User: My starting design is an antibody Fv against an archaeal dinitrogenase iron-molybdenum cofactor biosynthesis domain-containing protein.

Target: MRFAIAVSGIKVSGPGEAGEILVYDMDESSKLLESYENPALTVLTARGIAMIKSVIDKGVEKLVISGIGDHAFEYAAGRIELLNGHGMSRDEVLAKILKGELEQVKVASHRVGHHHTHS

Starting design: VH: QVQLVQSGAEVKKPGASVKVSCKASGYTFTDFGFHWVRQAPGQRPEWMGWINPKIGIKKYSQKFQDRVNLTRDTSASTVFMELINLRFEDTAIYYCIRAGKKNPWGQGTLVTVSS VL: EIVLTQSPLSLPVTLGQPASISCRSSQDLDLSPEPTFLNWFQQRPGQSPRRLIYKESNRDSGVPDRFSGSGSGTDFTLRISRVEAEDIGVYYCMQDSLSSSTFGQGTRLEIK

In silico complex, binder last:
């Protein structure tokens, strides 16, 4: 059983924006099995889906992220468990994930194209 | 509504064992881990260990690791704590606690060890 | 093994006044080889403990904002800005890591 963390530097990041994906063994050692560049960074469309597909292809059952768009969330549903790492470092995730302490992502964080602001 | 319901109080003799159950409801059982903590009368709480029911991985306190066994039955949404070779100082209230942000506690199970 | 020492062990207060509880760790939690966090619990008479503060300063859901936590390294503080009658009980600090957890000896808060 494997889990993955989407990161930018040491901070947990989102599916379309993370620089790197870290894949770990889901056991007492939490051994880092591999790290790879996020495939979302080299595609023009469906960026979050491209990342999620890449982790599924590596046998990952749990993916830790910060934020997720509607389309990526719908793709992940029923395929992989999403865990909320918002505001966390990689090390904080490693301290919590084996204990079952991380919250599930139950809804997408933002609608695609919604960006109005007030001053 | 998240609830943790523990098995009833037990009276045991020294050298026996006890197995306390903790049934969870109101959420997906395997989404969160569980801790076990005991508290003897007038004493501070003592952490005994944790179990992740989805993957079966567990950690025990060094004090208890030779006598405690944490298990789960996913089909019954239940975690168990077994303590063997009971002593008089094991008389305490035993609590199961769900991990995560809400962190609910079971109602506690009094285990009394007397001859 | 990390030992947590609380001070004072008994704290009589007047309703409406502030209260402050100290927790000192035998080891610097920031230097631990495992990520280690400091939590605070409240135990009202006849009840199970309830977590108030996690990761030094974050209030749990439903905890009134009169409770605050601070500190790092070896020295940590729980503050109650205005003590209410429902705050009577015993307060524990607790260190929390992947492989172990320990509690302080407790501070009994009493109304004067």

How does it sit on the target?

Advisor: All structures and outcomes here are computed rather than measured, so real binding may differ. Numbering runs sequentially along each chain, without an antibody scheme.

The Fv covers a target helix, around D91 to K99, and the following loop, G100 to Q104. Light-chain P35, F37 and K55 meet the helix, while light-chain D96, S97 and L98 gather around target K99. Heavy-chain W50 and N52 hold the helix end, and heavy-chain D31, F32, G33, A99 and K101 follow the loop. To one side, heavy-chain K54 and I55 reach a patch containing target M1, M26, K62 and E81. This design is our initial reference.

User: What's the binding verdict on light-chain P35V?

Advisor: Favorable: stronger predicted binding. In CDR-L1, valine rests against target D91 and A95 just as proline does, and nearby light-chain F37 gains contact with target K96. Removing proline's backbone constraint may let the loop settle better against the helix. This candidate becomes the reference.

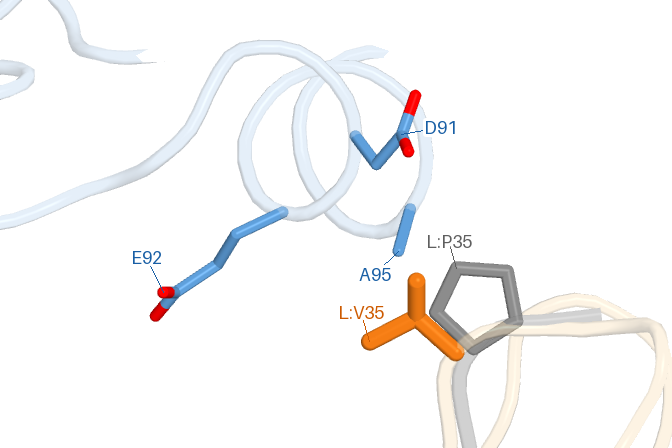
Light-chain P35V beside target D91, E92 and A95, with the old side chain gray, the new one orange and target residues blue. Each close-up shows one of several predicted models, with close polar atoms joined by dashes; a bond that most other predictions lack is treated as absent in the text.

User: Does heavy-chain D31S reduce the binder's affinity for the target?

Advisor: Yes, it is predicted to. Serine in this CDR-H1 position still hydrogen-bonds to target Q104 and removes a like charge near target E81. However, the packing against Q104 goes, as does the salt bridge from heavy-chain K54 to E81. Those losses may outweigh the relieved repulsion. The reference stays.

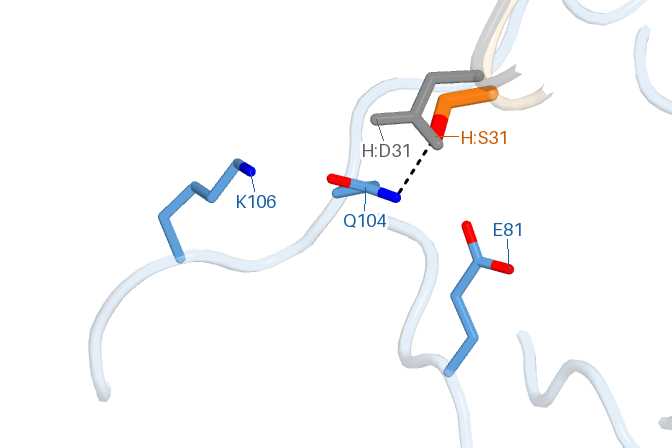
Heavy-chain D31S with target E81, Q104 and K106.

User: Would heavy-chain K54Y/A99G with light-chain F37E bind less well than the reference?

Advisor: No, it is expected to bind better. In CDR-H2, heavy-chain K54 pairs with target E81 but sits against the like-charged target K62. Tyrosine gives up that salt bridge, lies against target M1, M26 and K62, and hydrogen-bonds to target E61. In CDR-H3, heavy-chain A99 rests on target E101, whereas glycine only grazes G100 and E101. Light-chain F37E trades packing against target E92 and K96 for a salt bridge with K96.

Elsewhere, heavy-chain H35 gains a hydrogen bond to target E101, and heavy-chain N52 reaches the target's I97 backbone and K99, while heavy-chain I57 leaves target D27. No single replacement can take the credit, and all three enter the reference.

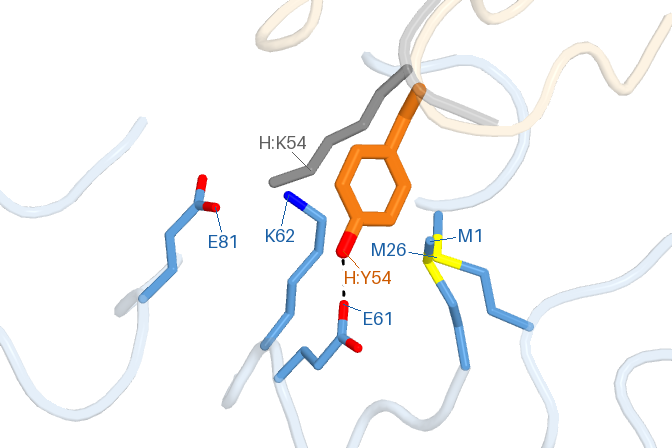
Heavy-chain K54Y with target M1, M26, E61, K62 and E81.

User: Does light-chain V35Y help or hurt?

Advisor: It helps predicted binding. In the current reference, valine touches target D91 and E92. Tyrosine covers both and A95 too, so its broad ring plausibly fits more of the helix face. Light-chain K55 also comes to rest against target E92, though near the like charge of target K96. This candidate is the new reference.

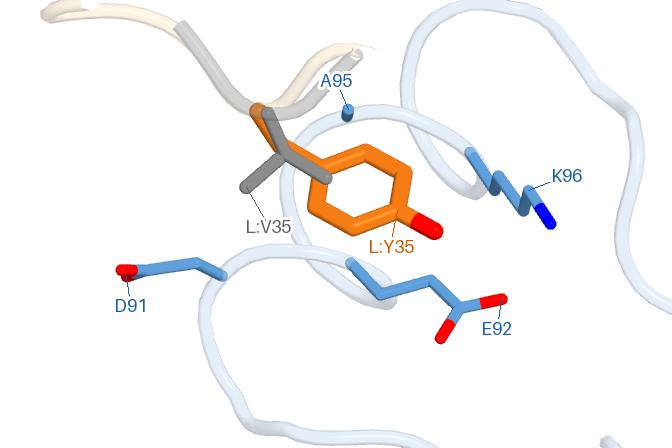
Light-chain V35Y with target D91, E92, A95 and K96.

User: What's the verdict on light-chain E37H?

Advisor: Unfavorable: much weaker predicted binding. Glutamate forms a salt bridge with target K96 despite lying near the acidic target E92. Histidine, usually neutral, makes no lasting contact, and packing from heavy-chain N52 to target K99 and light-chain K55 to target E92 also disappears. Losing the charge pair is a likely cause, and glutamate stays.

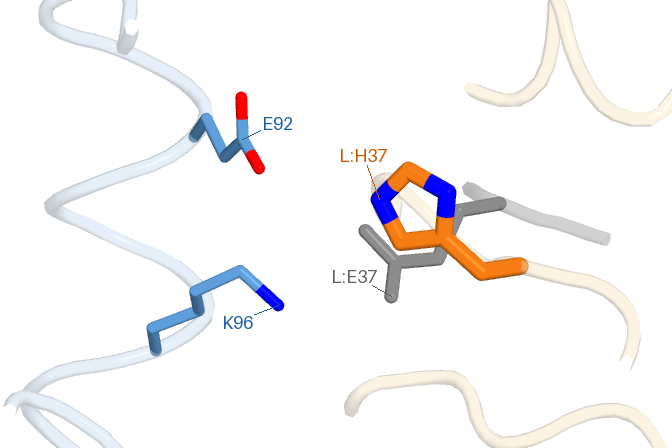
Light-chain E37H with target E92 and K96.

User: Does heavy-chain K101Y reduce affinity?

Advisor: No, predicted affinity is about the same. Both residues lie against target E103 and hydrogen-bond to it through their own backbone. A backbone bond needs no particular side chain, which may explain the tolerance at this CDR-H3 position. The reference keeps lysine.

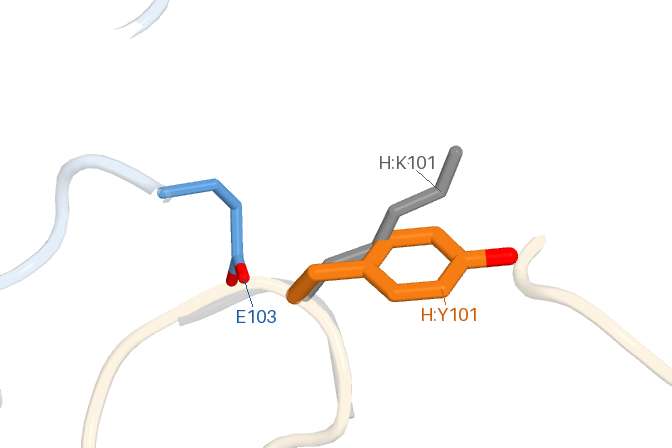
Heavy-chain K101Y with target E103.

User: Would the heavy-chain H35Y candidate bind less well than the reference?

Advisor: No, about as well in the prediction. Histidine in CDR-H1 hydrogen-bonds to target E101. Tyrosine does too, while also pressing against it and bonding to target K99. The added contacts bring no clear benefit, for reasons the structure doesn't reveal, so histidine stays.

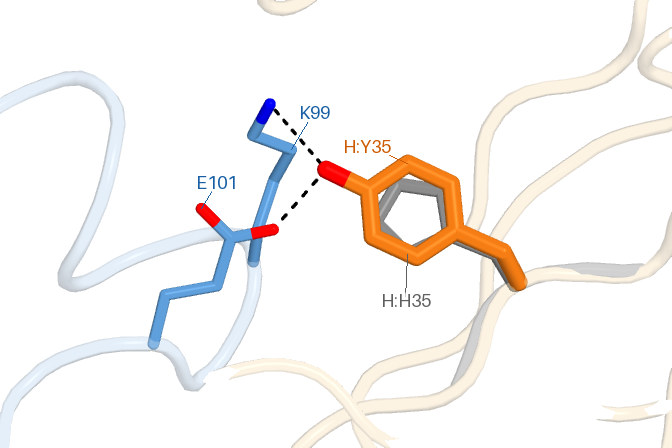
Heavy-chain H35Y with target K99 and E101.

User: Does heavy-chain G33L/W50I/I55V help or hurt?

Advisor: It hurts predicted binding severely. In the reference, heavy-chain G33 bonds backbone to backbone with target G100, W50 lies against target L98 and K99, and I55 touches target M26. The candidate cannot be placed reliably on the target, so its contacts are unknown. Leucine may crowd the loop, or the smaller side chains may leave gaps, but these effects cannot be separated. None is kept.

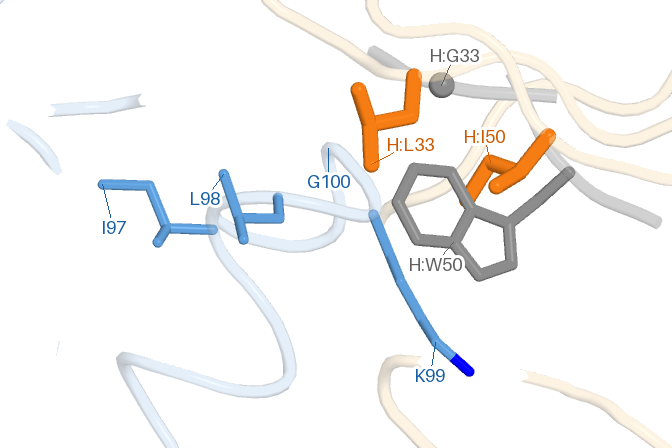
Heavy-chain G33L/W50I with target I97, L98, K99 and G100.

User: What's the binding verdict on heavy-chain D31E?

Advisor: Indifferent: no real change is predicted. The longer acid still touches target Q104 but loses the hydrogen bond to it, moves its charge away from target E81 and forms a salt bridge with target K106. Heavy-chain N52 loses its bond to the target I97 backbone. Gains and losses may cancel, and aspartate stays.

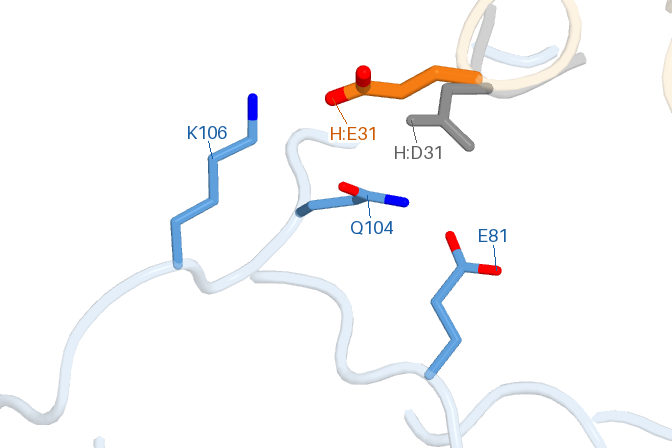
Heavy-chain D31E with target E81, Q104 and K106.

User: Does heavy-chain K102Y lower affinity for the target?

Advisor: No, it leaves computed affinity essentially as is. Neither lysine nor tyrosine makes a persistent target contact from this CDR-H3 position, which probably explains why the chemistry matters little. The reference is unchanged.

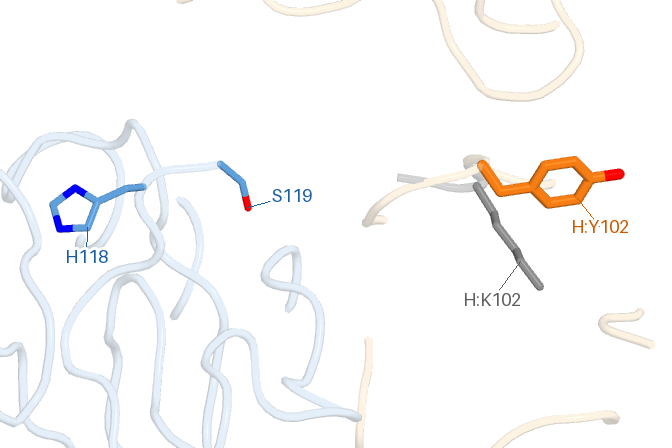
Heavy-chain K102Y with target H118 and S119.

User: Would light-chain E37Y bind less well than the reference?

Advisor: Yes, far less well, according to the prediction. Tyrosine hydrogen-bonds to target K96 in place of the salt bridge. Light-chain Y35 also loses contact with target D91 and A95, and heavy-chain N52 with target K99. Together with the histidine result, this suggests that a polar group alone cannot substitute for the negative charge. Glutamate is retained.

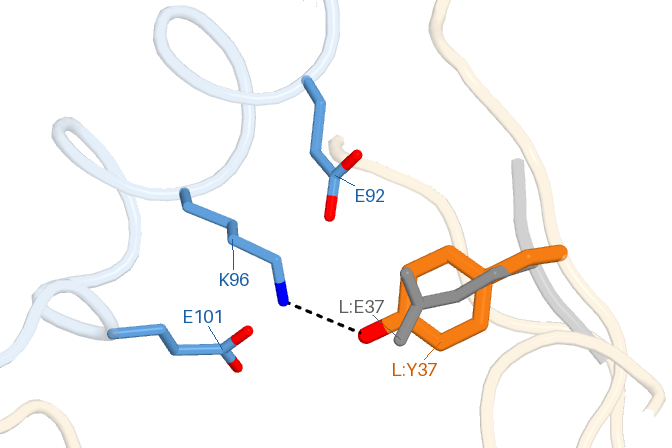
Light-chain E37Y with target E92, K96 and E101.

User: Does heavy-chain Y54F help or hurt?

Advisor: Neither, as modelled. Phenylalanine keeps the ring against target M1, M26 and K62 but lacks the hydroxyl that bonds to target E61. The bond from heavy-chain N52 to the target I97 backbone goes too. Both bonds appear dispensable, though the reference keeps tyrosine.

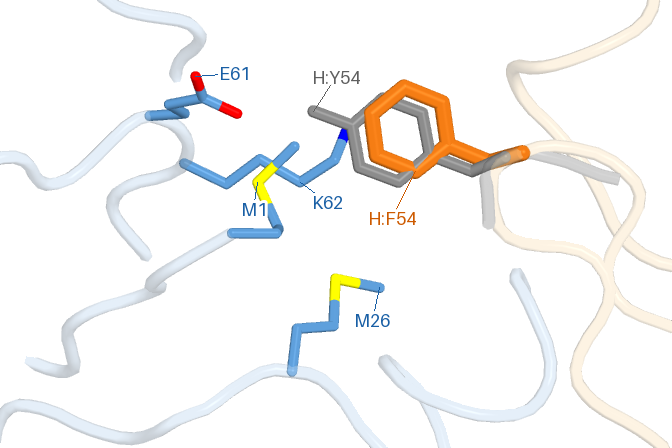
Heavy-chain Y54F with target M1, M26, E61 and K62.

User: What's the verdict on light-chain Y35L?

Advisor: Unfavorable: weaker binding is expected. Leucine touches target D91 and E92 but misses A95, like the valine that tyrosine replaces. Heavy-chain N52 no longer rests on target K99, nor light-chain K55 on target E92. A branched aliphatic side chain seems to cover this helix less well than the ring, so tyrosine stays.

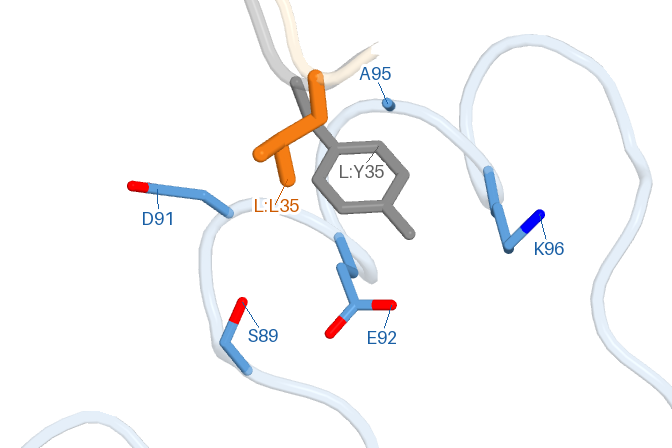
Light-chain Y35L with target S89, D91, E92, A95 and K96.

User: Does light-chain L98I reduce the binder's affinity?

Advisor: No, modelled affinity holds about steady. This CDR-L3 leucine touches target A95, L98 and K99, while isoleucine reaches only target L98. Heavy-chain I57 also loses contact with target L98. The contacts don't explain why thinner packing costs so little. Leucine remains in the reference.

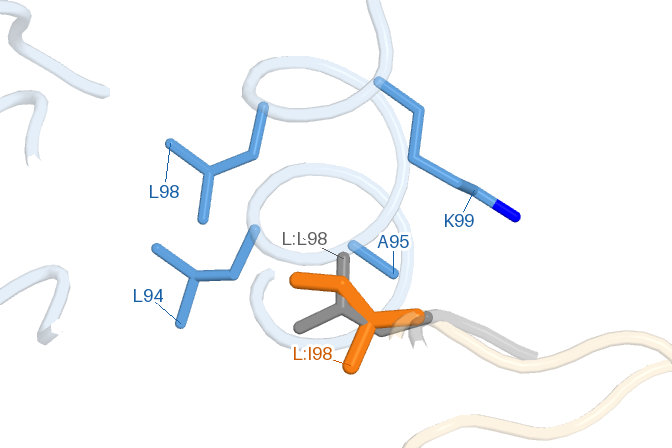
Light-chain L98I with target L94, A95, L98 and K99.

User: Would the heavy-chain Y54N candidate bind less well?

Advisor: No, it is predicted to bind about as well. Asparagine exchanges the ring's packing and the bond to target E61 for a hydrogen bond to target K62. Heavy-chain N52 and I57 lose contacts with target I97 and L98 respectively, while light-chain K55 is no longer near the like-charged target K96. An aromatic ring apparently isn't required here, but the reference stays.

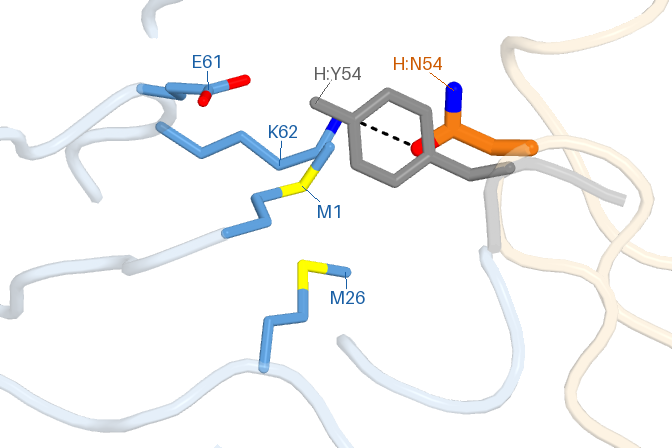
Heavy-chain Y54N with target M1, M26, E61 and K62.

User: Does heavy-chain F32G/G33Q/I55K help or hurt?

Advisor: It hurts, with a large predicted loss. F32G removes the ring lying on target E103 and only brushes target K99 and G100. G33Q shifts the backbone hydrogen bond from target G100 to K99 and bonds to target E101, which heavy-chain H35 releases. I55K leaves target M26 and scarcely reaches target M1. Heavy-chain K58 gains a backbone bond to target E28, but heavy-chain N52 loses its bond to target I97. The fit seems displaced, with no one replacement provably responsible. The candidate is dropped.

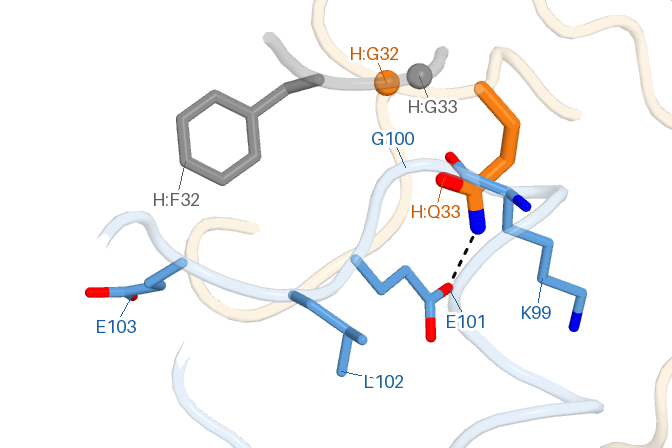
Heavy-chain F32G/G33Q with target K99, G100, E101, L102 and E103.

User: What's the binding verdict on heavy-chain G33H?

Advisor: Unfavorable: far weaker predicted binding. The backbone bond again moves from target G100 to K99. Histidine touches and hydrogen-bonds to target K99 and E101, but heavy-chain H35 loses its bond to E101, and heavy-chain N52 loses target I97 and K99. Glycine probably allows a close approach that bulky side chains disrupt, which also fits the candidates carrying leucine or glutamine here. Glycine stays.

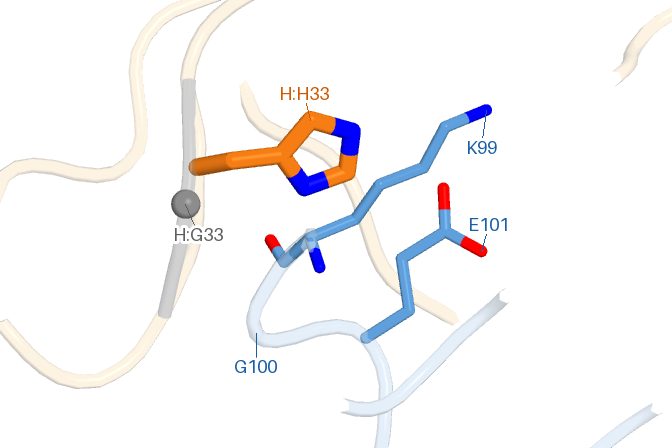
Heavy-chain G33H with target K99, G100 and E101.

User: Which design comes out best overall?

Advisor: The one with heavy-chain K54Y/A99G and light-chain P35Y/F37E, its light-chain tyrosine reached by way of valine. It is predicted to bind far better than the start, with a confidently modelled interface.

Final design: VH: QVQLVQSGAEVKKPGASVKVSCKASGYTFTDFGFHWVRQAPGQRPEWMGWINPYIGIKKYSQKFQDRVNLTRDTSASTVFMELINLRFEDTAIYYCIRGGKKNPWGQGTLVTVSS VL: EIVLTQSPLSLPVTLGQPASISCRSSQDLDLSPEYTELNWFQQRPGQSPRRLIYKESNRDSGVPDRFSGSGSGTDFTLRISRVEAEDIGVYYCMQDSLSSSTFGQGTRLEIK

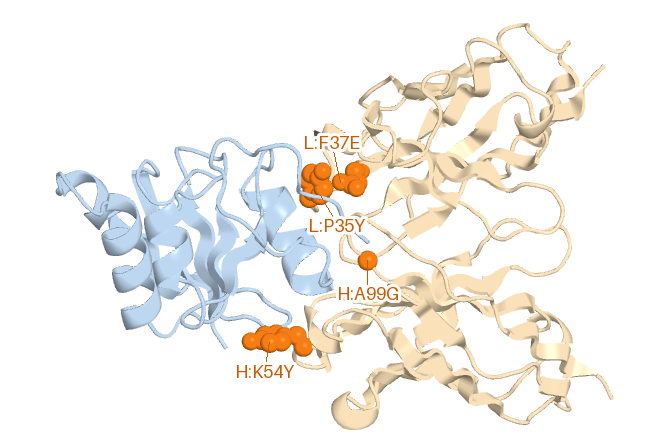
The whole final complex, with the target pale blue, the binder pale orange and side chains that differ from the start as orange spheres.

User: What does this target want from a binder?

Advisor: Along the helix, the predictions favor an acid at light-chain 37 to pair with target K96, and a broad ring such as tyrosine at light-chain 35 to span target D91, E92 and A95. At the loop, they favor glycine at heavy-chain 33, bonded to the target G100 backbone, and an acid at heavy-chain 31 beside target Q104.

The best design also keeps heavy-chain F32 on target E103, W50 on target L98 and K99, and I55 on target M26, with light-chain D96 and K55 pairing with target K99 and E92 respectively. No candidate isolates their contributions, or that of heavy-chain G99.

Heavy-chain 54 accepts tyrosine, phenylalanine or asparagine. Tyrosine at heavy-chain 35, 101 or 102 and isoleucine at light-chain 98 change little. The predictions disfavor bulk at heavy-chain 33, serine at heavy-chain 31, neutral rings at light-chain 37 and smaller aliphatic residues at light-chain 35.